The target is neutral protease 2 homolog MGYG_00813 from the fungus Arthroderma gypseum. The site spans the target's L81–E86 loop, a partly hydrophobic strand surface around Y92, L94 and F101, the P95–Q97 loop, and a second long loop bearing F140 and the acidic E142 and D143.

Target sequence: TSIDMQSCSNRQELQALTAALRASAQLSSMAAQAVQQNQEKYMEYFKDPQYAQTVQSRFQSVAQESSSTSGGGTTYHCTDLMNGCEQGVLAYTLPSQNEVFNCPIYYSDLPPLSNECHAQDQATTTLHELTHNPAVQEPFCEDNGYGYERATALSAEKAVQNADSYALFANGKFLPMSSMLVTQD

Starting minibinder, 70 residues: MLGPEKRLKLFVKFLIFKNELDAGVDVDDATKFLLKKYEEEKEENPDEKIQNSKFLKKLVEEYKKEKENQ

Computed backbone of the complex, before any changes:
């Protein structure tokens, strides 16, 4: 993604988003492998093996988009430039524009990364929003269901196009990569 | 989390922010026009997504032409 430096002039917000993108890249890369390696979890979220390649490819594309702060096909804003944030909204995307915007509660209410099942965090919220962008992978994801219960109740066709299904599948239950975090970064 | 009308409104605001629409454009009027045209198009193409970029660009150009006649 390209971080918008004007809307990201606050250092804490810039640092939070940069860390979230790094974590999103790691979680998405691990999730792409898990599509093939953890078939029970794949079936729980996505229901139908015929979509496995589409899901894996989407995680690979999110990992690639998350791996840069000054490239890719999306623009990421730290703030609510369009005044689109409503109560309870963590972030939003304009899919036709490949533009992503964080809301105030993204910073105030979310940890950078949670290791609790189904919990929200900044990393998986950013992963979720990136799935809404056609520059990541077409067709872009929609919001067919939020949270574990609604996401896992979706049909296969709805789940493969559901942003939160990707975020929940990739959450911190894949364990923090502490060995990766200590390697030459 | 955002409904289709709200997301269109934010899209219109973004075009104004980018100077792709005149700053004097009535955001609610433009949003209502875009939504009406989308619903009409959806009758002929039910798979059309409101946020498809080519489709939205077409509707924005139609809106601009409509306002030139006022």
């Amino acid at each position: 993604t390209s971080i918008d430096m004007q809307s990201c002039s606050n250092r804490q917000e810039l640092q939070a988003l940069t860390a979230a993108l790094r974590a999103s890249a790691q979680l998405s890369s691990m999730a792409a492998q898990a599509v093939q390696q953890n078939q029970e979890k794949y079936m729980e979220y996505f229901k139908d093996p015929q979509y496995a390649q589409t899901v894996q490819s989407r995680f690979q594309s999110v990992a690639q988009e998350s791996s840069s702060t000054s490239g890719g096909g999306t623009t990421y804003h730290c703030t609510d430039l369009m005044n689109g944030c409503e109560q309870g909204v963590l972030a939003y995307t304009l899919p036709s524009q490949n533009e992503v915007f964080n809301c105030p509660i993204y910073y105030s209410d979310l940890p950078p990364l949670s290791n609790e099942c189904h919990a929200q965090d900044q990393a998986t919220t950013t992963l979720h929003e990136l799935t809404h962008n056609p520059a990541v992978q077409e067709p872009f994801c929609e919001d067919n269901g939020y949270g574990y219960e609604r996401a896992t109740a979706l049909s296969a066709e709805k789940a493969v196009q559901n942003a939160d299904s990707y975020a929940l599948f990739a959450n911190g239950k894949f364990l923090p990569m502490s060995s990766m975090l200590v390697t030459q970064d | 989390m955002l409904g289709p009308e709200k997301r269109l409104k934010l899209f219109v605001k973004f075009l104004i922010f980018k100077n792709e629409l005149d700053a004097g454009v009535d955001v609610d009027d433009a949003t209502k026009f875009l939504l009406k045209k989308y619903e009409e198009e959806k009758e002929e193409n039910p798979d059309e997504k409101i946020q498809n970029s080519k489709f939205l660009k077409k509707l924005v150009e139609e809106y601009k032409k409509e306002k030139e006649n006022q």

The binder initially lays helix 1 across the target's L81–E86 loop and strands, while the loop before helix 3 reaches target S96 and F140. All structures and outcomes here are computed rather than measured. Each trial makes one or more replacements in the running best binder, beginning with the starting design.

## Trial 1: K49Q

Per the model, K49Q probably does not alter affinity for the target. In the binder's loop, glutamine gives up the salt bridge to target E142 but preserves the packing and backbone hydrogen bond with target F140. The charge seems dispensable here, and the starting design is retained.

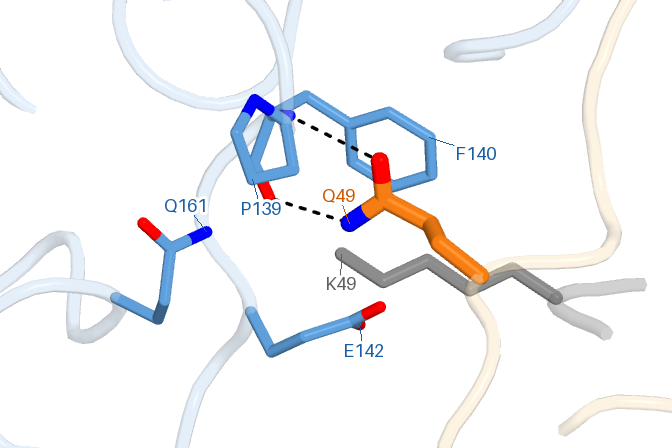
K49Q beside target P139, F140 and E142, with the old side chain gray, the new one orange and target residues blue. Only one of the repeated predictions is pictured each time, with dashes for its possible hydrogen bonds; only those that persist from model to model count as bonds in the text.

## Trial 2: F14E, Q51T, N52V, S53Q

With these replacements, the binder is expected to fall far short of the running best, and no reliable complex emerges. Binder F14, on helix 1, had rested against target M82, L94, Q97, E99 and F101. A carboxylate plausibly suits this partly oily, partly acidic patch poorly, though the other replacements may contribute.

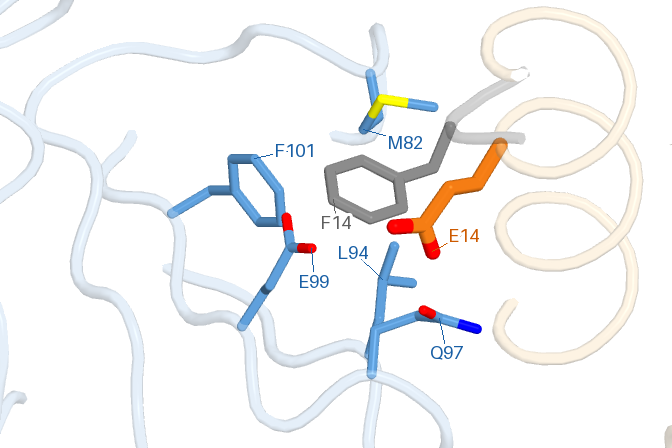
F14E with target M82, L94, Q97, E99 and F101.

## Trial 3: L2I, L10E, F14E, Q51D

When this set is modeled, the complex is greatly destabilized and its geometry becomes uncertain. Binder L10 had covered target M82, G84 and Y92, one helical turn from binder F14. Charging both positions probably spoils the helix's hydrophobic face, although neither replacement is tested alone.

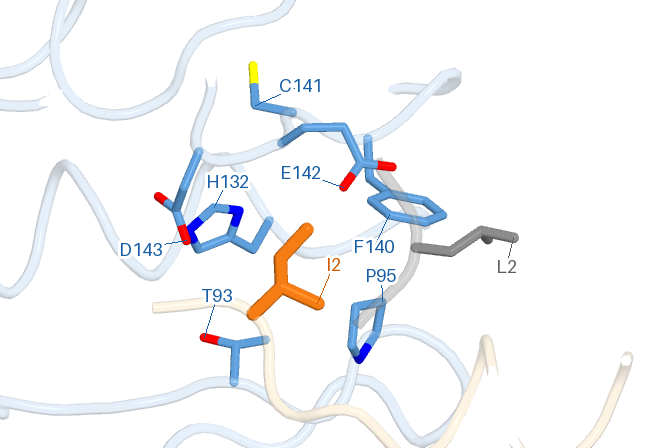
L2I near target T93, P95, H132 and F140, with the old binder superimposed on the new pose.

## Trial 4: F17K, Q51L, S53I, K54S

Versus the running best, this variant is predicted to bind far worse, and it cannot be placed with confidence. Previously, binder F17 lay against target L81 and M82, and binder Q51 and S53 met target S96. Branched isoleucine may crowd that target loop, but the cause is unresolved.

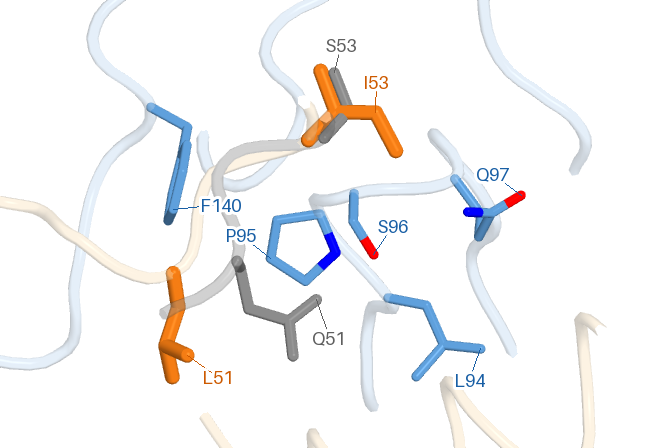
Q51L and S53I with target P95, S96, Q97 and F140.

## Trial 5: R7Q

The computed outcome of R7Q is essentially no change in target engagement. On helix 1, the arginine had formed a salt bridge with target D143 and a hydrogen bond to the target T93 backbone, whereas glutamine only grazes target L94. Those bonds may yield little net benefit, since forming them costs hydration. The starting design stays.

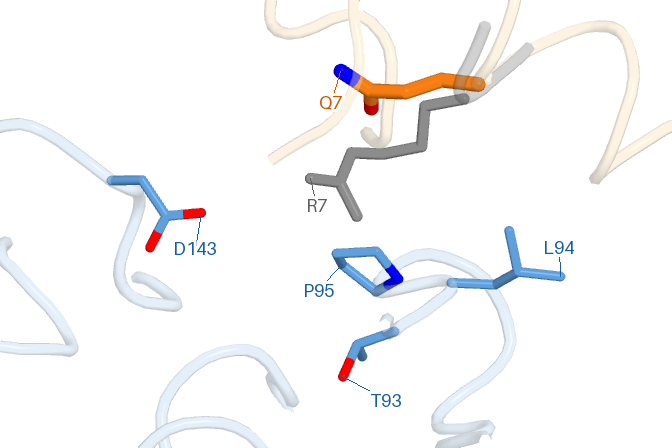
R7Q with target T93, L94, P95 and D143.

## Trial 6: R7Q, K49Q, Q51L, S53A

In the prediction, this combination appears to boost binding, and it becomes the running best. Binder Q49 packs against target P139 and F140 and hydrogen-bonds to target E142 and the F140 backbone. Binder L51 and A53 touch target S96 more lightly than their predecessors, while binder M1 shifts from target Y146 to P95, H132 and F140.

R7Q and K49Q are each neutral alone, which points to Q51L, S53A or a joint effect.

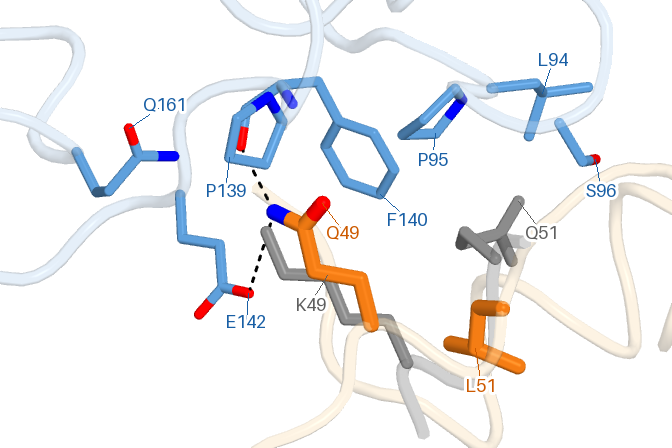
K49Q and Q51L with target P95, S96, P139, F140 and E142.

## Trial 7: E5K, F17E, I50L, K57N

According to the model, these replacements probably raise affinity, and all are carried forward. Binder position 17 trades aromatic packing on target M82 for a glancing contact with target L81, and the other replaced positions make no lasting contact. Elsewhere, binder Q7 gains a hydrogen bond to the target T93 backbone, and the backbones of binder L51 and target S96 pair. The binder may sit better overall, but no single replacement can be credited.

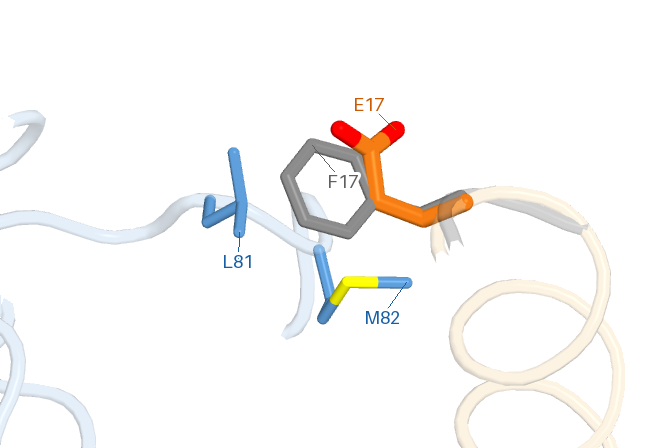
F17E beside target L81 and M82.

## Trial 8: E44K

With E44K included, the binder is expected to slightly outbind the running best, and the replacement is kept. Neither side chain at this helix 2 position steadily touches the target, so contacts do not explain the gain. A longer-range effect of reversing the charge, given the acidic site, is one possibility.

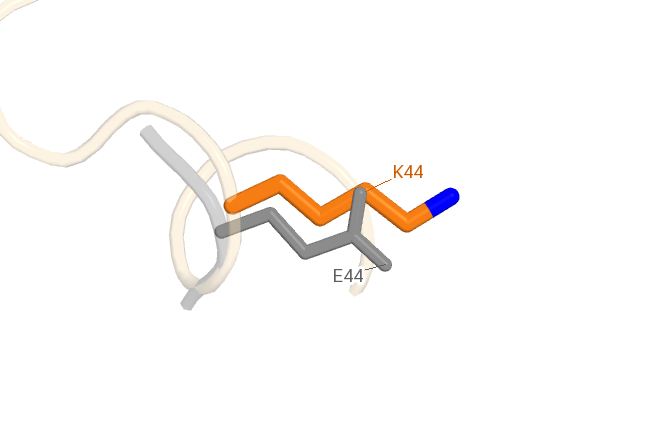
E44K, with no target residue near enough to be drawn.

## Trial 9: A53Y

When A53Y is modeled, the complex is destabilized. At the start of helix 3, tyrosine merely brushes target S96 and Q97, adding little to alanine's light contact. Meanwhile binder L10, F11 and F14 lose their packing with target G84, Q97 and L94, respectively. The bulky ring may shift the binder enough to loosen helix 1.

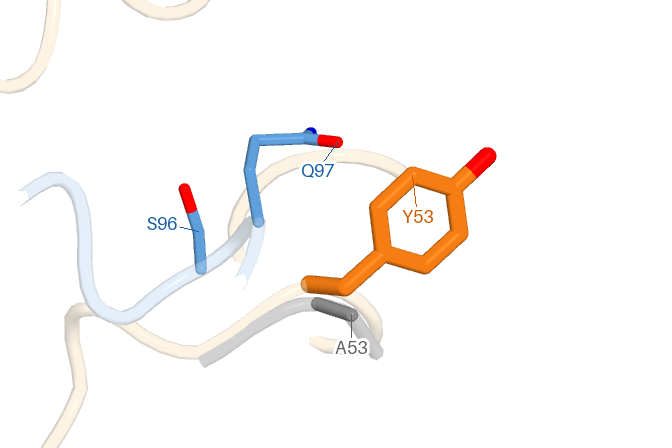
A53Y beside target S96 and Q97.

## Trial 10: L2W, K6H, Q49M, A53M

Relative to the running best, this variant is predicted to bind much worse, with no dependable bound arrangement. The set enlarges binder L2, which had met target Y92, and removes the side chains that bonded to target E86 and E142. Crowding and lost polar pairing could both contribute.

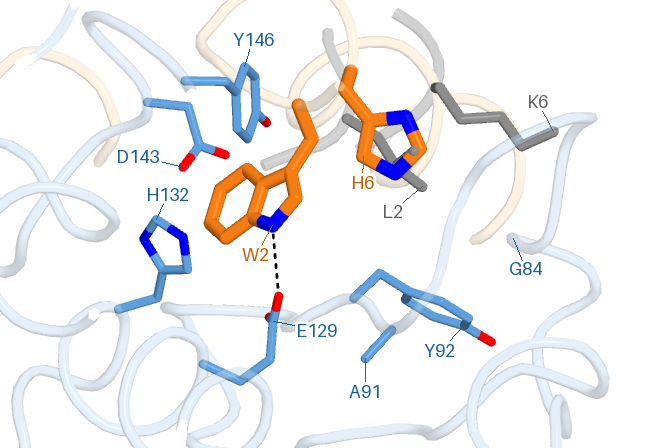
L2W and K6H with target G84, Y92, H132, D143 and Y146.

## Trial 11: M1Y, K6L, F11R, F14M

The computed outcome is a large loss of engagement, leaving the binder's position uncertain. Leucine cannot reproduce the salt bridge from binder K6 to target E86, and helix 1 loses both aromatic rings that lay against target Q97. These losses cannot be separated from the N-terminal replacement.

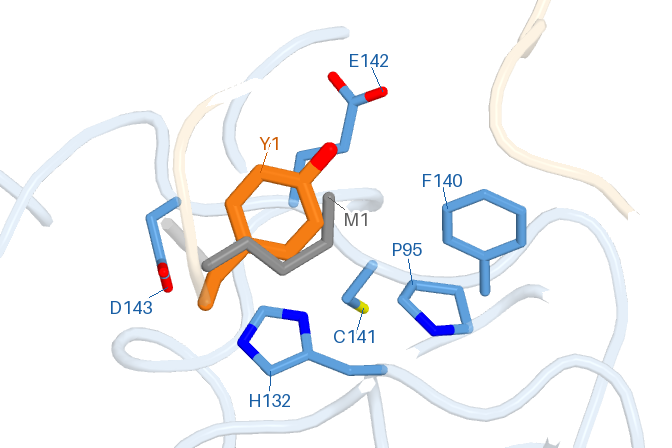
M1Y with target P95, H132, F140 and D143.

## Trial 12: M1Y, K6H, F11T, Q49M

In the prediction, this set appears to compromise binding severely. Binder Y1 makes only faint contacts, away from methionine's place on target P95, H132 and F140. Binder H6 reduces the target E86 salt bridge to a hydrogen bond, binder T11 scarcely reaches target Q97, and binder M49 packs without glutamine's hydrogen bonds. New contacts, including a salt bridge from binder K42 to target E142, apparently fail to compensate.

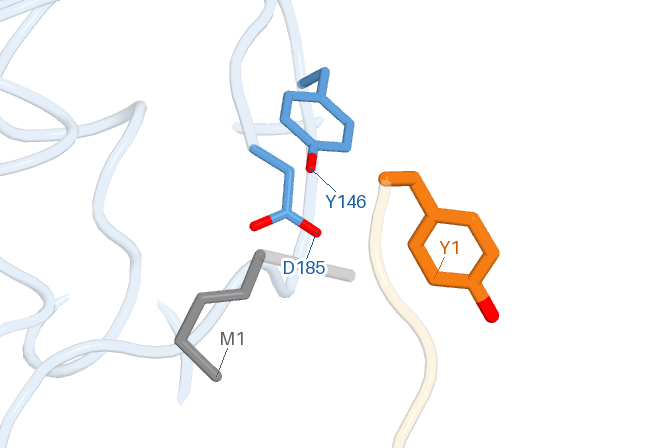
M1Y near target Y146 and D185, with the old binder superimposed on the new pose.

## Trial 13: K13S

Per the model, K13S probably leaves affinity unchanged. The shorter helix 1 side chain loses lysine's hydrogen bond to the target M82 backbone, while binder L2 gains packing on target G84. The bond seems either minor or readily offset, and the running best keeps K13.

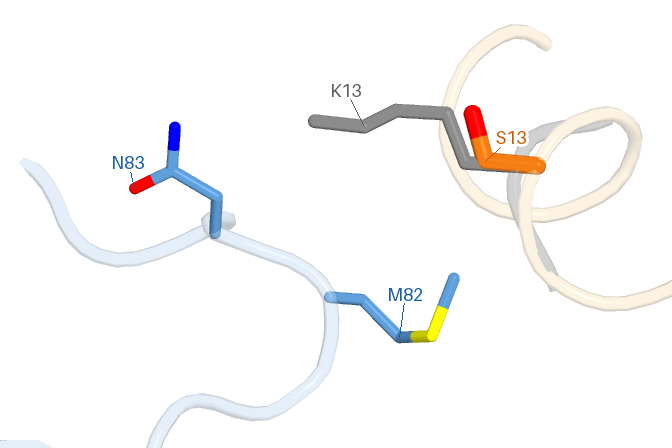
K13S beside target M82 and N83.

## Trial 14: Q7R, Q49K, A53I, E62K

Carrying these replacements, the binder is expected to underperform the running best by a wide margin, and no trustworthy complex is obtained. Binder R7 and K49 are both accommodated in the starting design. Suspicion therefore falls on isoleucine beside target S96, on the noncontacting E62K in helix 3, or on the combination.

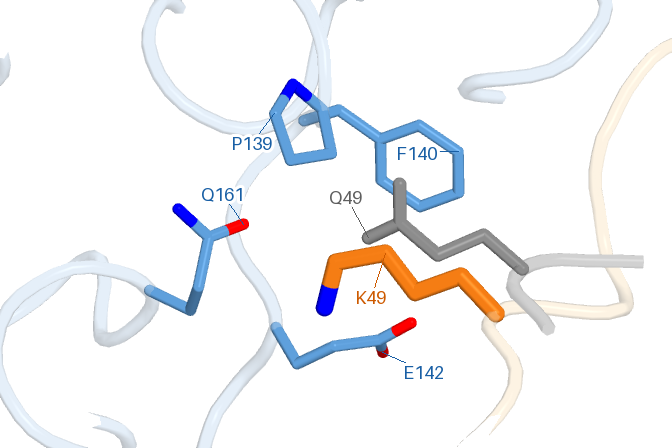
Q49K with target P139, F140, E142 and Q161.

## Trial 15: L2I, Q7K, Q49R, N52F

Modeling this set strongly destabilizes the complex and leaves the new contacts undetermined. The replaced glutamines had bonded to the backbone at target T93 and F140, and phenylalanine adds bulk to a loop position that had only skimmed target S96. Added positive charge is apparently no guarantee of success at this acidic site.

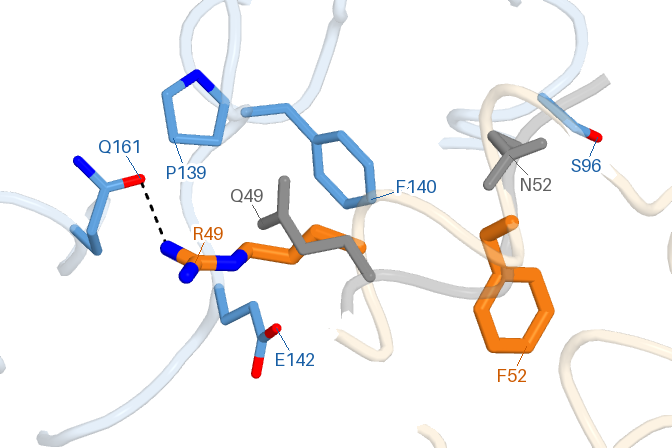
Q49R and N52F with target S96, P139, F140 and E142.

## Trial 16: M1Y, K6H, K13F, Q49I

Against the running best, this variant is predicted to bind far worse and lacks a reliable placement. Binder F13 and I49 cannot make the former side-chain hydrogen bonds to target M82, F140 and E142. Histidine, being mostly uncharged, is also likely a weaker partner for target E86. Each replacement's share is unknown.

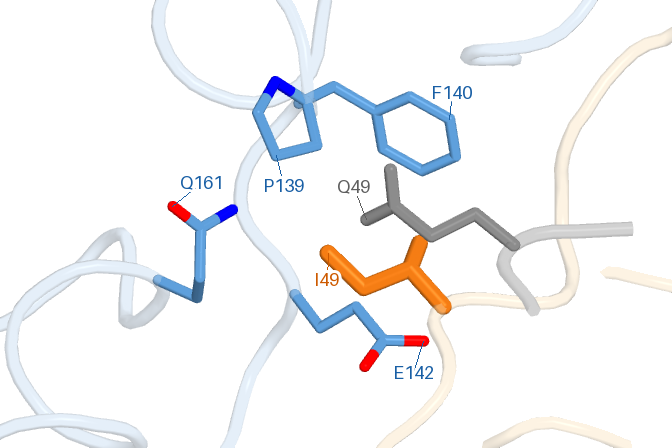
Q49I with target P139, F140, E142 and Q161.

## Trial 17: F11L, Q49I, A53T, L56T

The modeled result is a large loss of engagement. Binder L11 still meets target Q97, binder T56 still meets target S96, and binder T53 adds a hydrogen bond to that serine's backbone. However, binder I49 lacks glutamine's hydrogen bonds, binder Q7 and K13 lose theirs, and binder L10 leaves target L94. One new bond seems insufficient to offset this wider loosening.

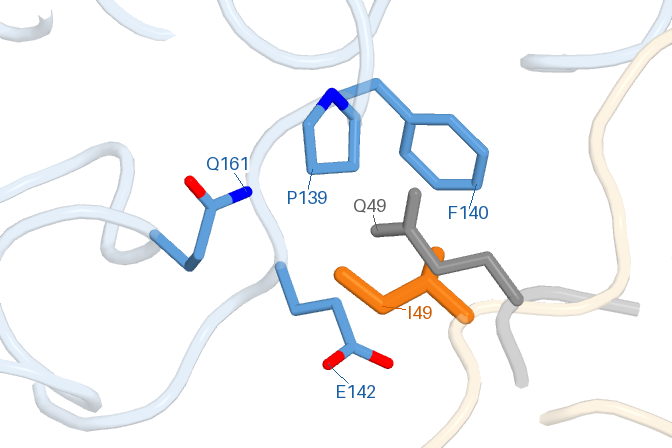
Q49I beside target P139, F140 and E142.

## Trial 18: M1R, K6Y, Q7Y, F14Y

By computation, these replacements appear to impair binding greatly. Binder R1 takes over the salt bridge to target E86 but abandons methionine's packing site, and binder Y7 loses the bond to target T93. Binder Y14 hydrogen-bonds to target E99 but no longer packs against target F101. Binder L2, L10 and F11 also lose packing, suggesting that new polar bonds are a poor exchange for close fit.

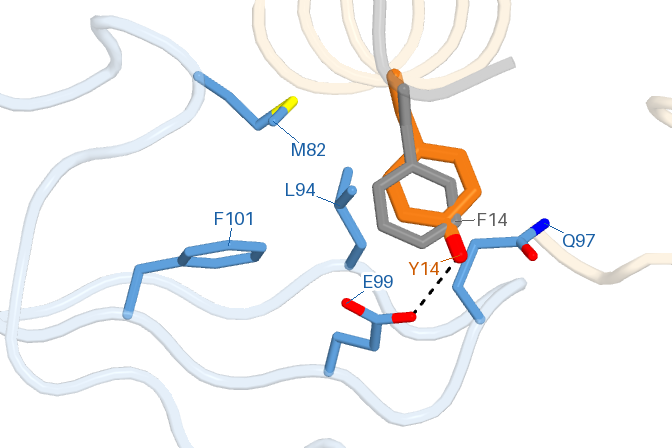
F14Y with target M82, L94, Q97, E99 and F101.

## Trial 19: F14H, L15Q, Q49R, N52E

The model indicates that this set probably lowers affinity. Binder R49 gains a salt bridge to target E142 and a hydrogen bond to target Q161. Binder H14 bonds to target E99 but loses target L94 and F101, while binder E52 approaches the like charge of target E138. Reduced hydrophobic contact and repulsion may outweigh the added bonds.

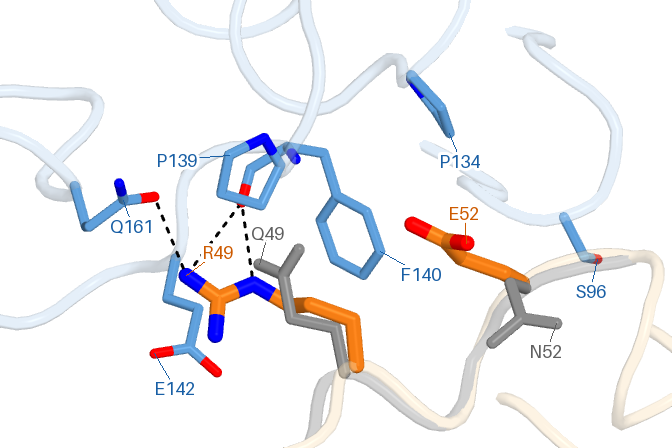
Q49R and N52E with target S96, P139, F140, E142 and Q161.

## The resulting design

The overall best is the design from trial 8, carrying E5K, R7Q, F17E, E44K, K49Q, I50L, Q51L, S53A and K57N. It is predicted to bind far better than the starting design, with a confidently modeled interface.

Final sequence: MLGPKKQLKLFVKFLIEKNELDAGVDVDDATKFLLKKYEEEKEKNPDEQLLNAKFLNKLVEEYKKEKENQ

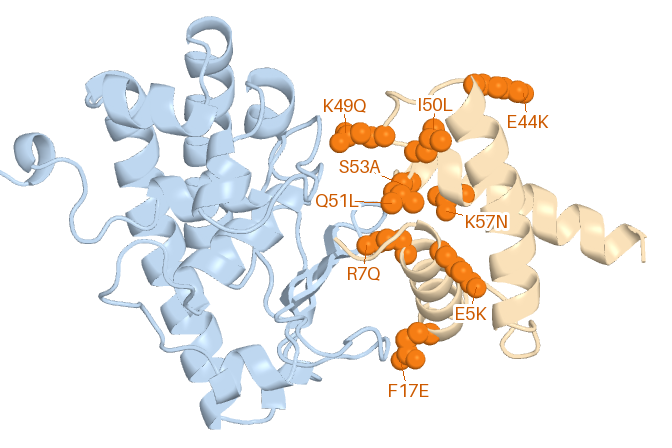
The final complex, with the target pale blue, the binder pale orange and side chains that differ from the start as orange spheres.

The predictions favor a hydrophobic face on helix 1, with binder L10 and F14 covering target M82, Y92, L94 and F101, and binder F11 against target Q97. Around it, binder M1 fits target P95, H132 and F140, binder L2 meets target Y92, and a positive K6 on the binder pairs with target E86. Evidence for these positions comes from contacts and combined replacements, so their individual weights are uncertain.

At binder positions 7 and 49, neutral glutamine suffices to bond with the backbone at target T93 and F140, and position 13 tolerates serine. Target S96 is met by the backbone of binder L51 and by binder L56, with a small residue preferred at position 53. The predictions disfavor bulk at that position, as well as combinations that put acids at binder 10 or 14, place a nonpolar side chain at 49, or trade the packing of helix 1 for extra polar bonds.